Designing a minibinder for an AsnC family transcriptional regulator

The target is an AsnC family transcriptional regulator from Cytophagales: MDKTDKALLRALQENAKLTNKELAAQLGLTITPVHERIKKLEREGYISHYSAVVNPQKVGLALHVFCSVSLKDHQKEFIEQFERDVMALEEVLECYHIGGQFDYLLKVMVKDMETYRMFVSQKLSELDNIGNVQSSFVMSEIKRSAGLPF

The starting binder is: SDEELFRDLYQIYVEFSNPGQQRELEALYNRFRAAMNAARNASRKRQKAIADKYFAQLFAMGKRFEAQ

The predicted pose of the binder on its target:
Amino acid sequence: MDKTDKALLRALQENAKLTNKELAAQLGLTITPVHERIKKLEREGYISHYSAVVNPQKVGLALHVFCSVSLKDHQKEFIEQFERDVMALEEVLECYHIGGQFDYLLKVMVKDMETYRMFVSQKLSELDNIGNVQSSFVMSEIKRSAGLPF
Amino acid sequence: SDEELFRDLYQIYVEFSNPGQQRELEALYNRFRAAMNAARNASRKRQKAIADKYFAQLFAMGKRFEAQ
């Protein structure tokens, strides 16, 4: 991946709706080389997909919580069962196996605190093998980068 | 636990409340702690039912404060 490819990736991370014409103008290229490079970056998997970033408040998901979860039993079968079960929880947008005091970190988005309590009590805590659950409520989002800092 | 979650939510509500509202929240929180302590040897099902009752009061209080 050369210097021009990196510049294209950086520009698309900031604004994926930039046209080939706009990108070509920014990089000092004609349109055809830009089009071909982007298609190659897509084919080779440097660009995995495109998606819109939705404003959660506008769609009623005003509450963002990081759940730290520990498991009671760390045998492989029980770990794999938890991971399968968490995949089915639509409130969970991200789940990471982490080191330290907790085993997993979950990113959860719901509409309000009442909905969050119901999720914890009726869905998360009802999974087999759940030990402790610690909730860290996001009070404000200070920084969210547009993309990777390569 | 329900106790940790209630405490965390209580602290968040207090942060956005006026002094009169904070007094109401503190009274509810103290009643919740007393009730859970009194039920500490009860079944998990009974403890959950008690917690559900107090969570409902907390959420109703929050909605009322938003309307003020």

All structures and binding changes described here are computed predictions, not experimental observations.

Trial 1. Do Ala51Trp and Phe59Tyr, both in binder helix 3, make the starting design a weaker binder? Prediction: yes, far weaker. Binder Ala51 only grazes target Arg117, while binder Phe59 rests against target Met113, Glu114 and Arg117. The variant cannot be placed reliably on the target, so its contacts are unknown. A bulky tryptophan or an added hydroxyl may crowd this patch. The starting design remains the incumbent, the best so far and the basis for the next trial.

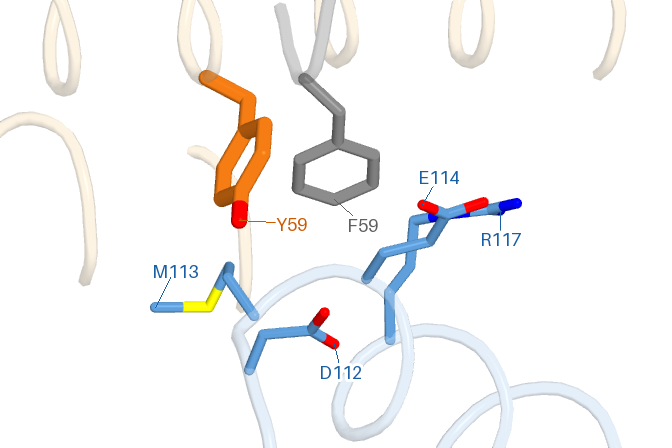
Phe59Tyr beside target Asp112, Met113, Glu114 and Arg117, with the old side chain gray, the new one orange and target residues blue. The close-ups each come from a single predicted structure, whose polar contacts are dashed; the text follows the consensus of the predictions, so the two can differ.

Trial 2. What do Glu4Ile and Phe16Lys, in binder helix 1, do to complex formation? Prediction: they leave it essentially unaffected. Binder position 4 skims target Val133 with either side chain. Binder Phe16 packs against target Met139, whereas the lysine only brushes that residue and Met113. Elsewhere, binder Leu5 trades target Phe137 for Val120, and binder Asp8 gains a hydrogen bond to the backbone of target Ser135. Gains and losses may cancel, and the incumbent stays.

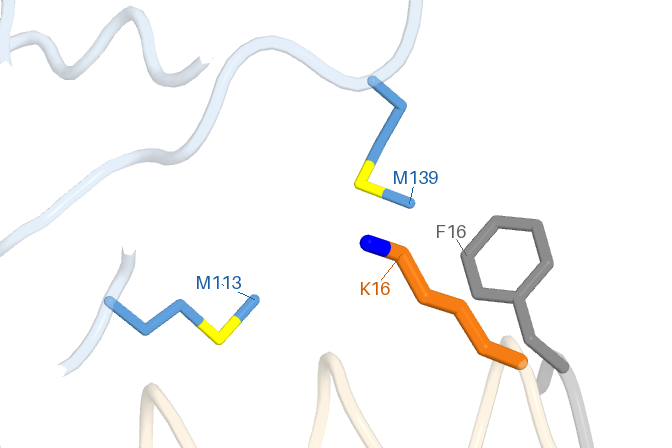
Phe16Lys with target Met113 and Met139.

Trial 3. Is the design a worse binder than the incumbent after Ala51Trp and Phe55Gln? Prediction: yes, it binds far worse, and the pair is dropped. Glutamine removes a helix 3 ring that lies against target Arg117, and no dependable bound arrangement emerges. Both variants containing binder Trp51 fare badly, which suggests limited room there, although neither tests it alone.

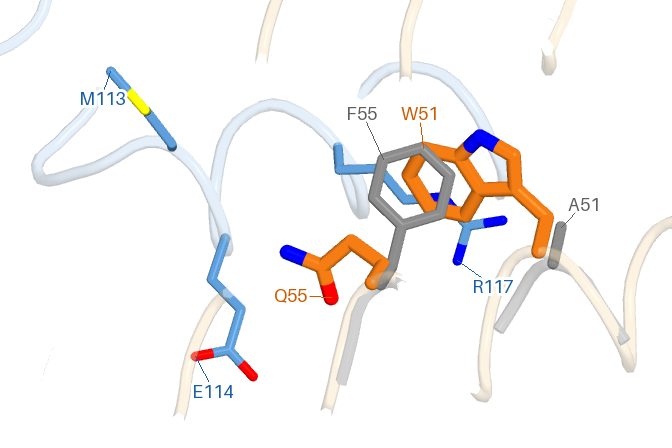
Ala51Trp and Phe55Gln laid onto the incumbent's pose, with target Met113, Glu114 and Arg117.

Trial 4. Would Leu9Trp and Glu15Lys strengthen the binder's grip on the target? Prediction: no, they weaken it greatly. In helix 1, binder Leu9 sits against the hydrophobic target residues Met113 and Phe137, while binder Glu15 hardly reaches target Met139. The variant has no trustworthy pose to inspect, but a rigid indole may be too large for the leucine's place. Neither substitution is kept.

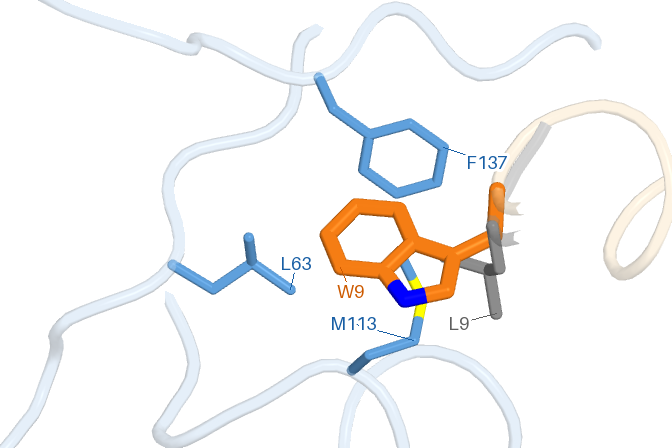
Leu9Trp with target Leu63, Met113 and Phe137.

Trial 5. True or false: the variant with Leu9Met and Ile12Tyr binds less tightly than the incumbent? Prediction: false; it binds more tightly and becomes the incumbent. Binder Met9 retains target Met113 and Phe137 and also reaches Arg117. Binder Tyr12 covers target Met113, Phe137 and Met139, as isoleucine does. A flexible chain beside a broad ring plausibly fills this hydrophobic patch better, though the credit cannot be divided. Binder Leu5 also shifts from target Phe137 to Val120, and binder Asp8 settles against target Ser135, hydrogen bonding to its backbone.

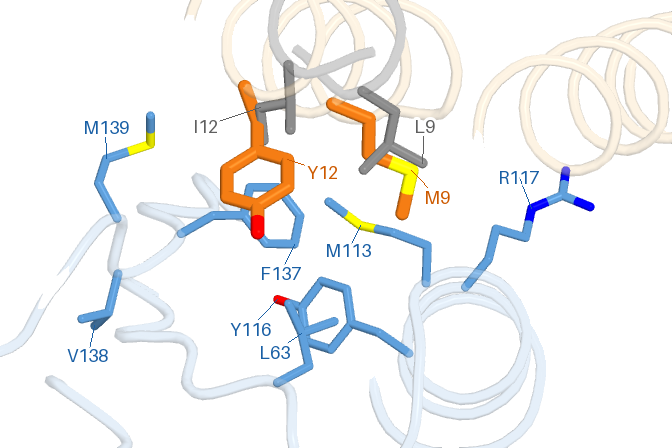
Ile12Tyr and Leu9Met with target Leu63, Met113, Tyr116, Arg117, Phe137, Val138 and Met139.

Trial 6. In what direction, if any, would Asp52Ala and Phe59Gln move binding? Prediction: it stays about where it is, so the incumbent holds. Alanine removes the salt bridge from binder Asp52 to target Arg117, and binder Gln59 replaces the ring's packing with a hydrogen bond to that arginine. Binder Asp2 loses its salt bridge too, but binder Lys48 no longer holds a like charge near the arginine. That relief may compensate, along with new contacts from binder Glu4 to target Asn132 and Val133 and from binder Tyr12 to target Leu63.

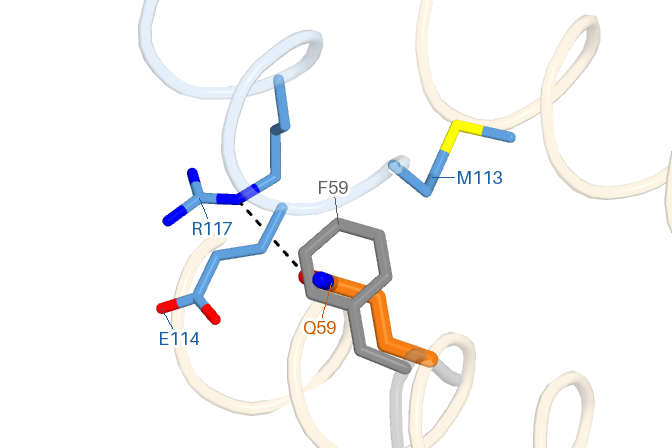
Phe59Gln with target Met113, Glu114 and Arg117.

Trial 7. Do Tyr13Leu and Phe16Tyr make this design a weaker binder? Prediction: no, binding is roughly unchanged, and neither is carried forward. Binder position 13 still leans on target Met113, and binder position 16 on target Met139. Binder Tyr12 gains target Leu63 as binder Leu5 loses target Val120. The flexible methionines appear able to accept more than one shape of neighbour.

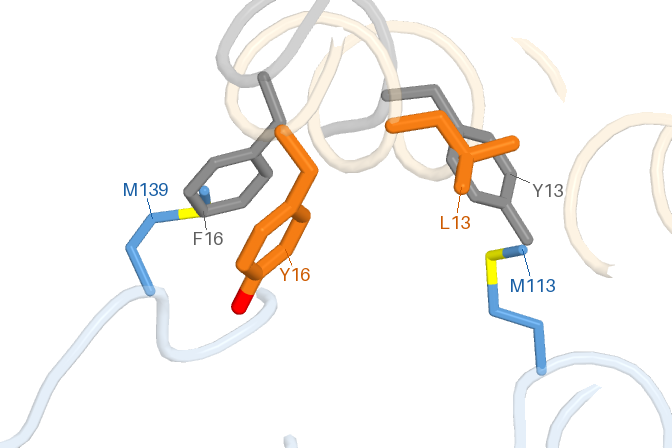
Phe16Tyr and Tyr13Leu with target Met113 and Met139.

Trial 8. How do Glu4Val and Glu15Met affect complex formation? Prediction: it is favoured, and this variant becomes the incumbent. Binder position 4 remains at the fringe of target Val133, position 15 meets target Met139 before and after, and binder Asp8 loses a contact with target Phe137. These contacts do not explain the gain. One possibility is that uncharged side chains suit these nonpolar neighbours better than glutamates do.

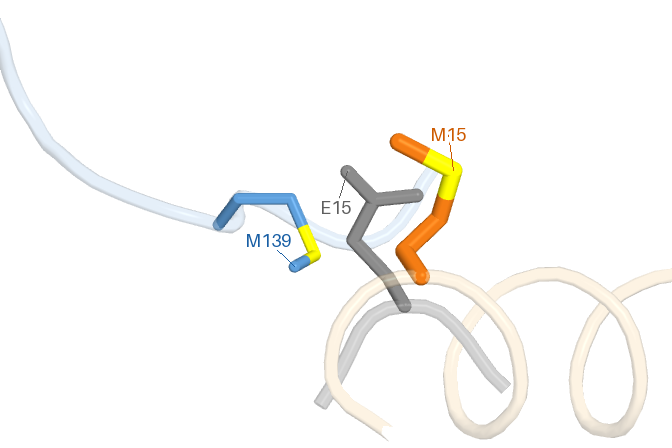
Glu15Met beside target Met139.

Trial 9. Is the design a worse binder than the incumbent after Asp8Ile and Phe59Asp? Prediction: yes, much worse, so both are discarded. No reliable complex is modelled, leaving only chemical inference. Isoleucine cannot supply the side-chain hydrogen bond from binder Asp8 to the backbone of target Ser135. Aspartate at binder position 59 gives up aromatic packing and may place a negative charge near target Glu114.

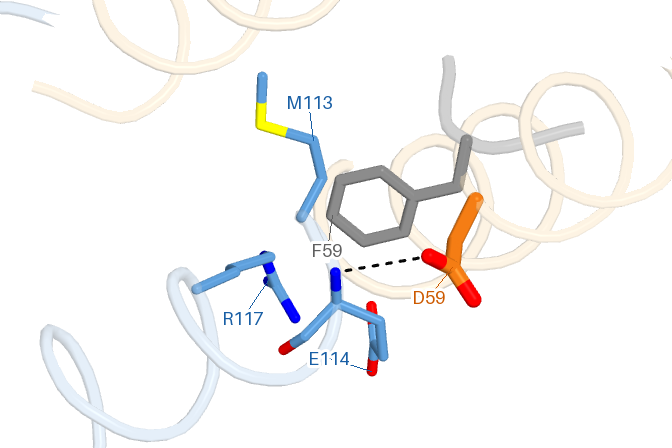
Phe59Asp with target Met113, Glu114 and Arg117.

Trial 10. Would Asp2Phe and Tyr13Glu tighten the binder's hold? Prediction: no, they loosen it sharply, and the incumbent stands. Near the start of helix 1, the salt bridge from binder Asp2 to target Arg117 gives way to a glancing contact. Binder Glu13 scarcely meets target Met113, which the tyrosine packs against. Either loss could matter, and new contacts from binder Met9 and Tyr12 to target Tyr116 and Leu63, respectively, do not appear to make up for them.

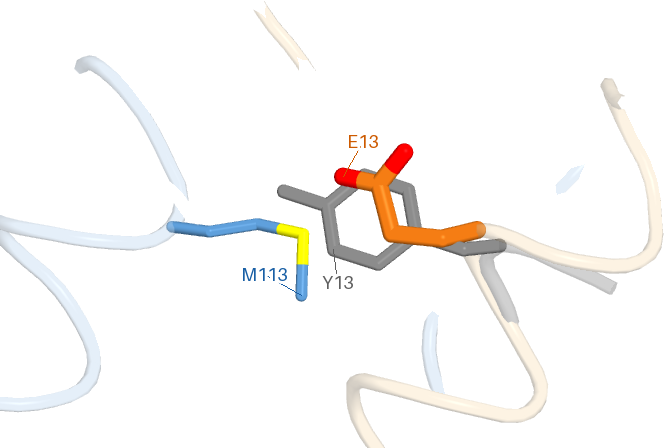
Tyr13Glu beside target Met113.

Trial 11. True or false: the variant with Met15Arg and Phe16Lys binds less tightly than the incumbent? Prediction: false; it binds more tightly, and both substitutions are carried forward. Both binder positions lie against target Met139 before and after, so the contacts offer no clear explanation. Arginine and lysine have long hydrocarbon stems that may maintain packing while their charged tips stay in water. Phe16Lys also appears in the neutral trial 2, so its partner or its surroundings may matter.

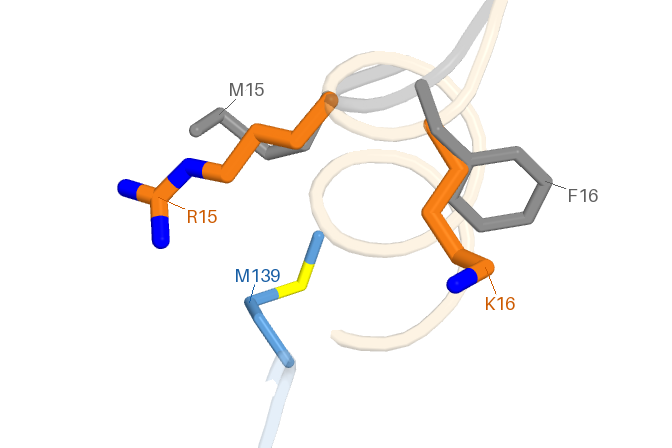
Met15Arg and Phe16Lys beside target Met139.

Trial 12. Which way, if at all, would Leu5Phe and Phe59Leu move binding? Prediction: downward, leaving the incumbent in place. Binder Phe5 keeps the leucine's contacts with target Tyr116, Arg117 and Val120. Binder Leu59 keeps target Met113 and Glu114 but loses Arg117, which binder Met9 also releases. Thinner packing around the arginine is a plausible cause, though the larger ring at position 5 may also fit less well.

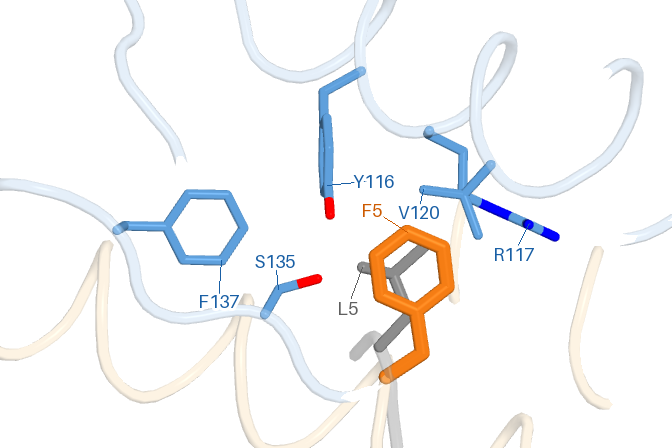
Leu5Phe with target Tyr116, Arg117, Val120, Ser135 and Phe137.

Trial 13. Do Leu5Gly and Arg15Val make the design a weaker binder? Prediction: yes, by a wide margin, and neither is kept. Binder Val15 still meets target Met139, but binder Gly5 loses the leucine's hold on target Tyr116, Arg117 and Val120. Glycine probably leaves a gap and may destabilize helix 1, and valine also suits helices less well than arginine. A new salt bridge from binder Lys63 to target Glu114 does not rescue the variant.

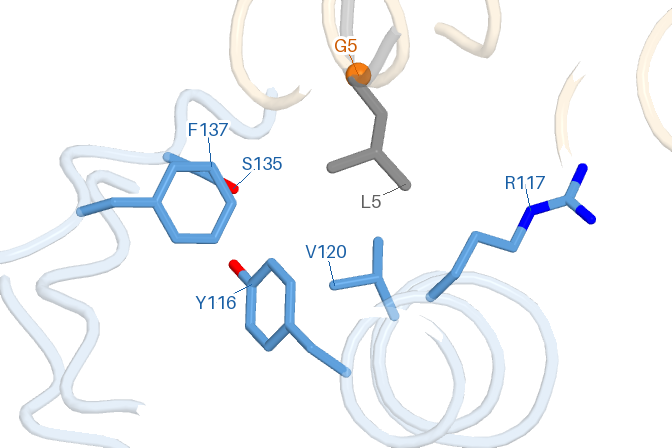
Leu5Gly with target Tyr116, Arg117, Val120, Ser135 and Phe137.

Trial 14. What happens to complex formation with Leu5Lys and Phe55Leu? Prediction: it is strongly disfavoured, so the incumbent remains. Binder Lys5 keeps target Val120 and hydrogen bonds to target Ser125, but leaves Tyr116 and Arg117. Binder Leu55 only brushes the arginine that the phenylalanine rests on, and binder Asp2 loses its salt bridge. The new hydrogen bond seems a poor exchange for this broad retreat from target Arg117.

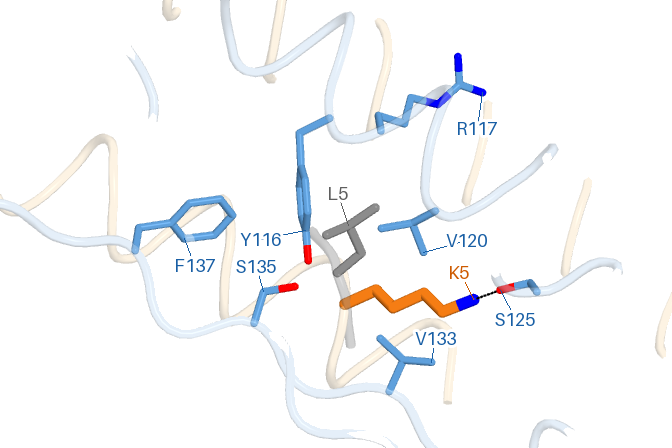
Leu5Lys with target Tyr116, Arg117, Val120, Ser125, Val133, Ser135 and Phe137.

Trial 15. Does the design bind worse than the incumbent after Asp8Gly and Phe59Ser? Prediction: yes, far worse, and the pair is set aside. Binder Gly8 loses the hydrogen bond to target Ser135 and only grazes target Phe137. Binder Ser59 just reaches target Glu114, giving up the ring's packing. Binder Asp2 and Met9 also lose target Arg117, suggesting that shrinking side chains on both helices unsettles the wider interface.

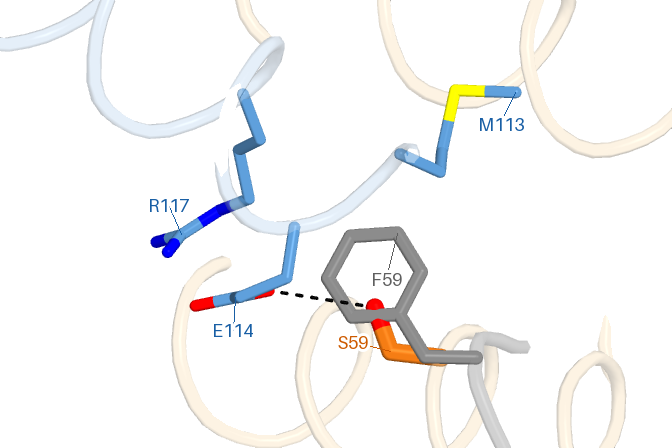
Phe59Ser with target Met113, Glu114 and Arg117.

Trial 16. Would Asp8Leu and Phe59Gly strengthen the grip on the target? Prediction: no, they weaken it severely, and the incumbent is retained. Binder Leu8 packs against target Phe137 in place of the hydrogen bond to Ser135, while binder Gly59 makes no lasting contact. Binder Leu5 shifts from target Tyr116 and Arg117 toward Phe137, and the binder's Asp2 salt bridge disappears. Extra packing on the target's strand apparently cannot replace what is lost.

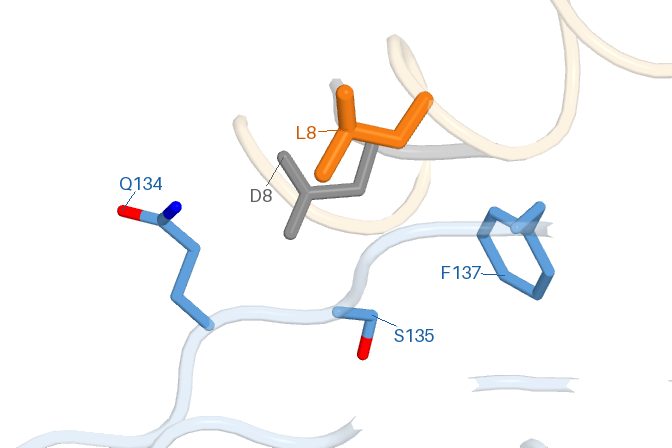
Asp8Leu with target Gln134, Ser135 and Phe137.

Trial 17. True or false: the variant with Tyr12Leu and Lys16Ala binds less tightly than the incumbent? Prediction: true, so it is not adopted. Binder Leu12 meets the same target residues as the tyrosine, Met113, Phe137 and Met139, but offers less surface. Binder Ala16 no longer holds target Met139. Reduced coverage of this patch may explain the decline, with either substitution contributing.

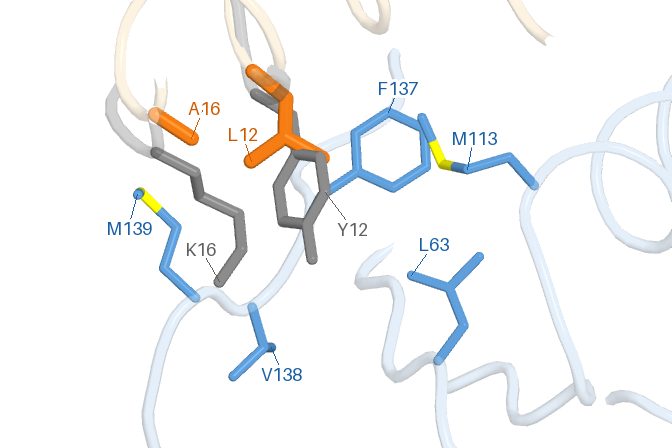
Tyr12Leu and Lys16Ala with target Leu63, Met113, Phe137, Val138 and Met139.

Trial 18. In what direction, if any, would Tyr12Met and Arg15Phe shift binding? Prediction: downward, and the incumbent stays. Binder Met12 retains target Met113, Phe137 and Met139, binder Phe15 retains target Met139, and binder Met9 gains target Tyr116. The contacts therefore do not account for the loss. Together with trial 17, the result hints that position 12 benefits from an aromatic ring, though neither trial isolates it.

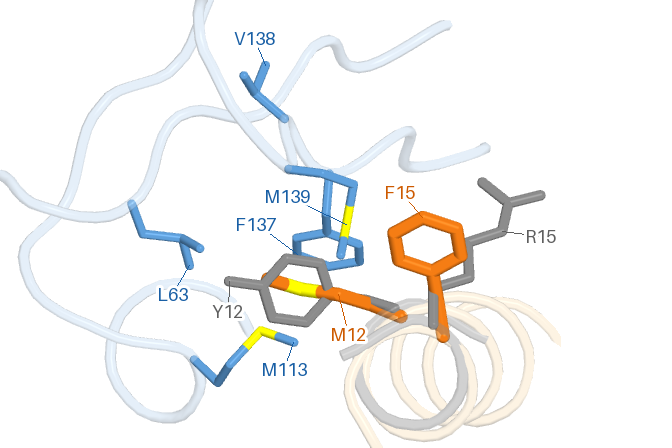
Tyr12Met and Arg15Phe with target Leu63, Met113, Phe137, Val138 and Met139.

Trial 19. Do Tyr13Leu and Phe59Asn make this design a weaker binder? Prediction: yes, weaker, and neither is kept. Binder Leu13 maintains contact with target Met113, but binder Asn59 holds only target Glu114, losing Met113 and Arg117. Since Tyr13Leu is tolerated in trial 7, the missing ring at position 59 is the likelier cause. A new salt bridge from binder Lys63 to target Glu114 does not offset it.

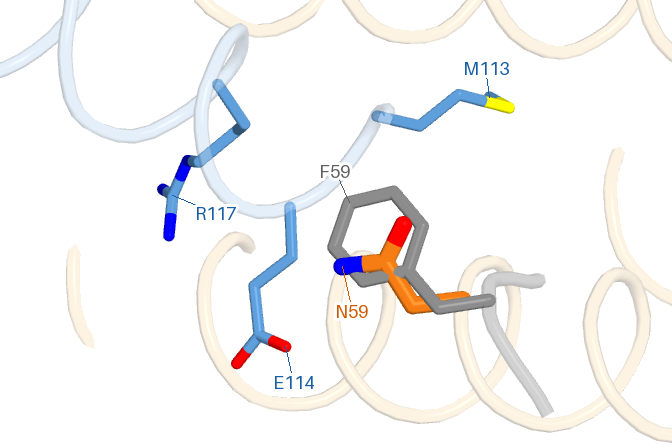
Phe59Asn with target Met113, Glu114 and Arg117.

The best design overall comes from trial 11. It differs from the start by Glu4Val, Leu9Met, Ile12Tyr, Glu15Arg and Phe16Lys, and is predicted to bind far better, with a confidently modelled interface.

Its sequence is: SDEVLFRDMYQYYVRKSNPGQQRELEALYNRFRAAMNAARNASRKRQKAIADKYFAQLFAMGKRFEAQ

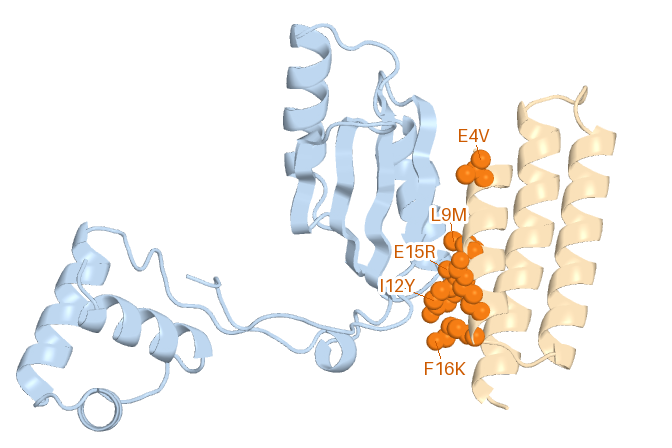
The whole final complex, with the target pale blue, the binder pale orange and side chains that differ from the start as orange spheres.

The predictions favour a binder that covers the target's hydrophobic patch and surrounds its Arg117. On binder helix 1, they favour leucine at position 5 against target Tyr116, Arg117 and Val120, with a flexible methionine at 9 and an aromatic tyrosine at 12 over target Met113 and Phe137. Binder Asp8 adds a hydrogen bond to the backbone of target Ser135. Binder position 13 accepts tyrosine or leucine, while positions 15 and 16 do best as arginine and lysine alongside target Met139.

Around target Arg117, the favoured arrangement combines salt bridges from binder Asp2 and Asp52 with packing from binder Phe55 and Phe59, although Gln59 paired with Ala52 is tolerated. Because the substitutions come in pairs, individual preferences remain inferences. On that basis, the predictions argue against tryptophan at binder positions 9 and 51, glycine or lysine at 5, glutamate at 13, removal of the aspartate at 2 or 8, loss of the ring at 12 or 55, and very small or acidic side chains at 59.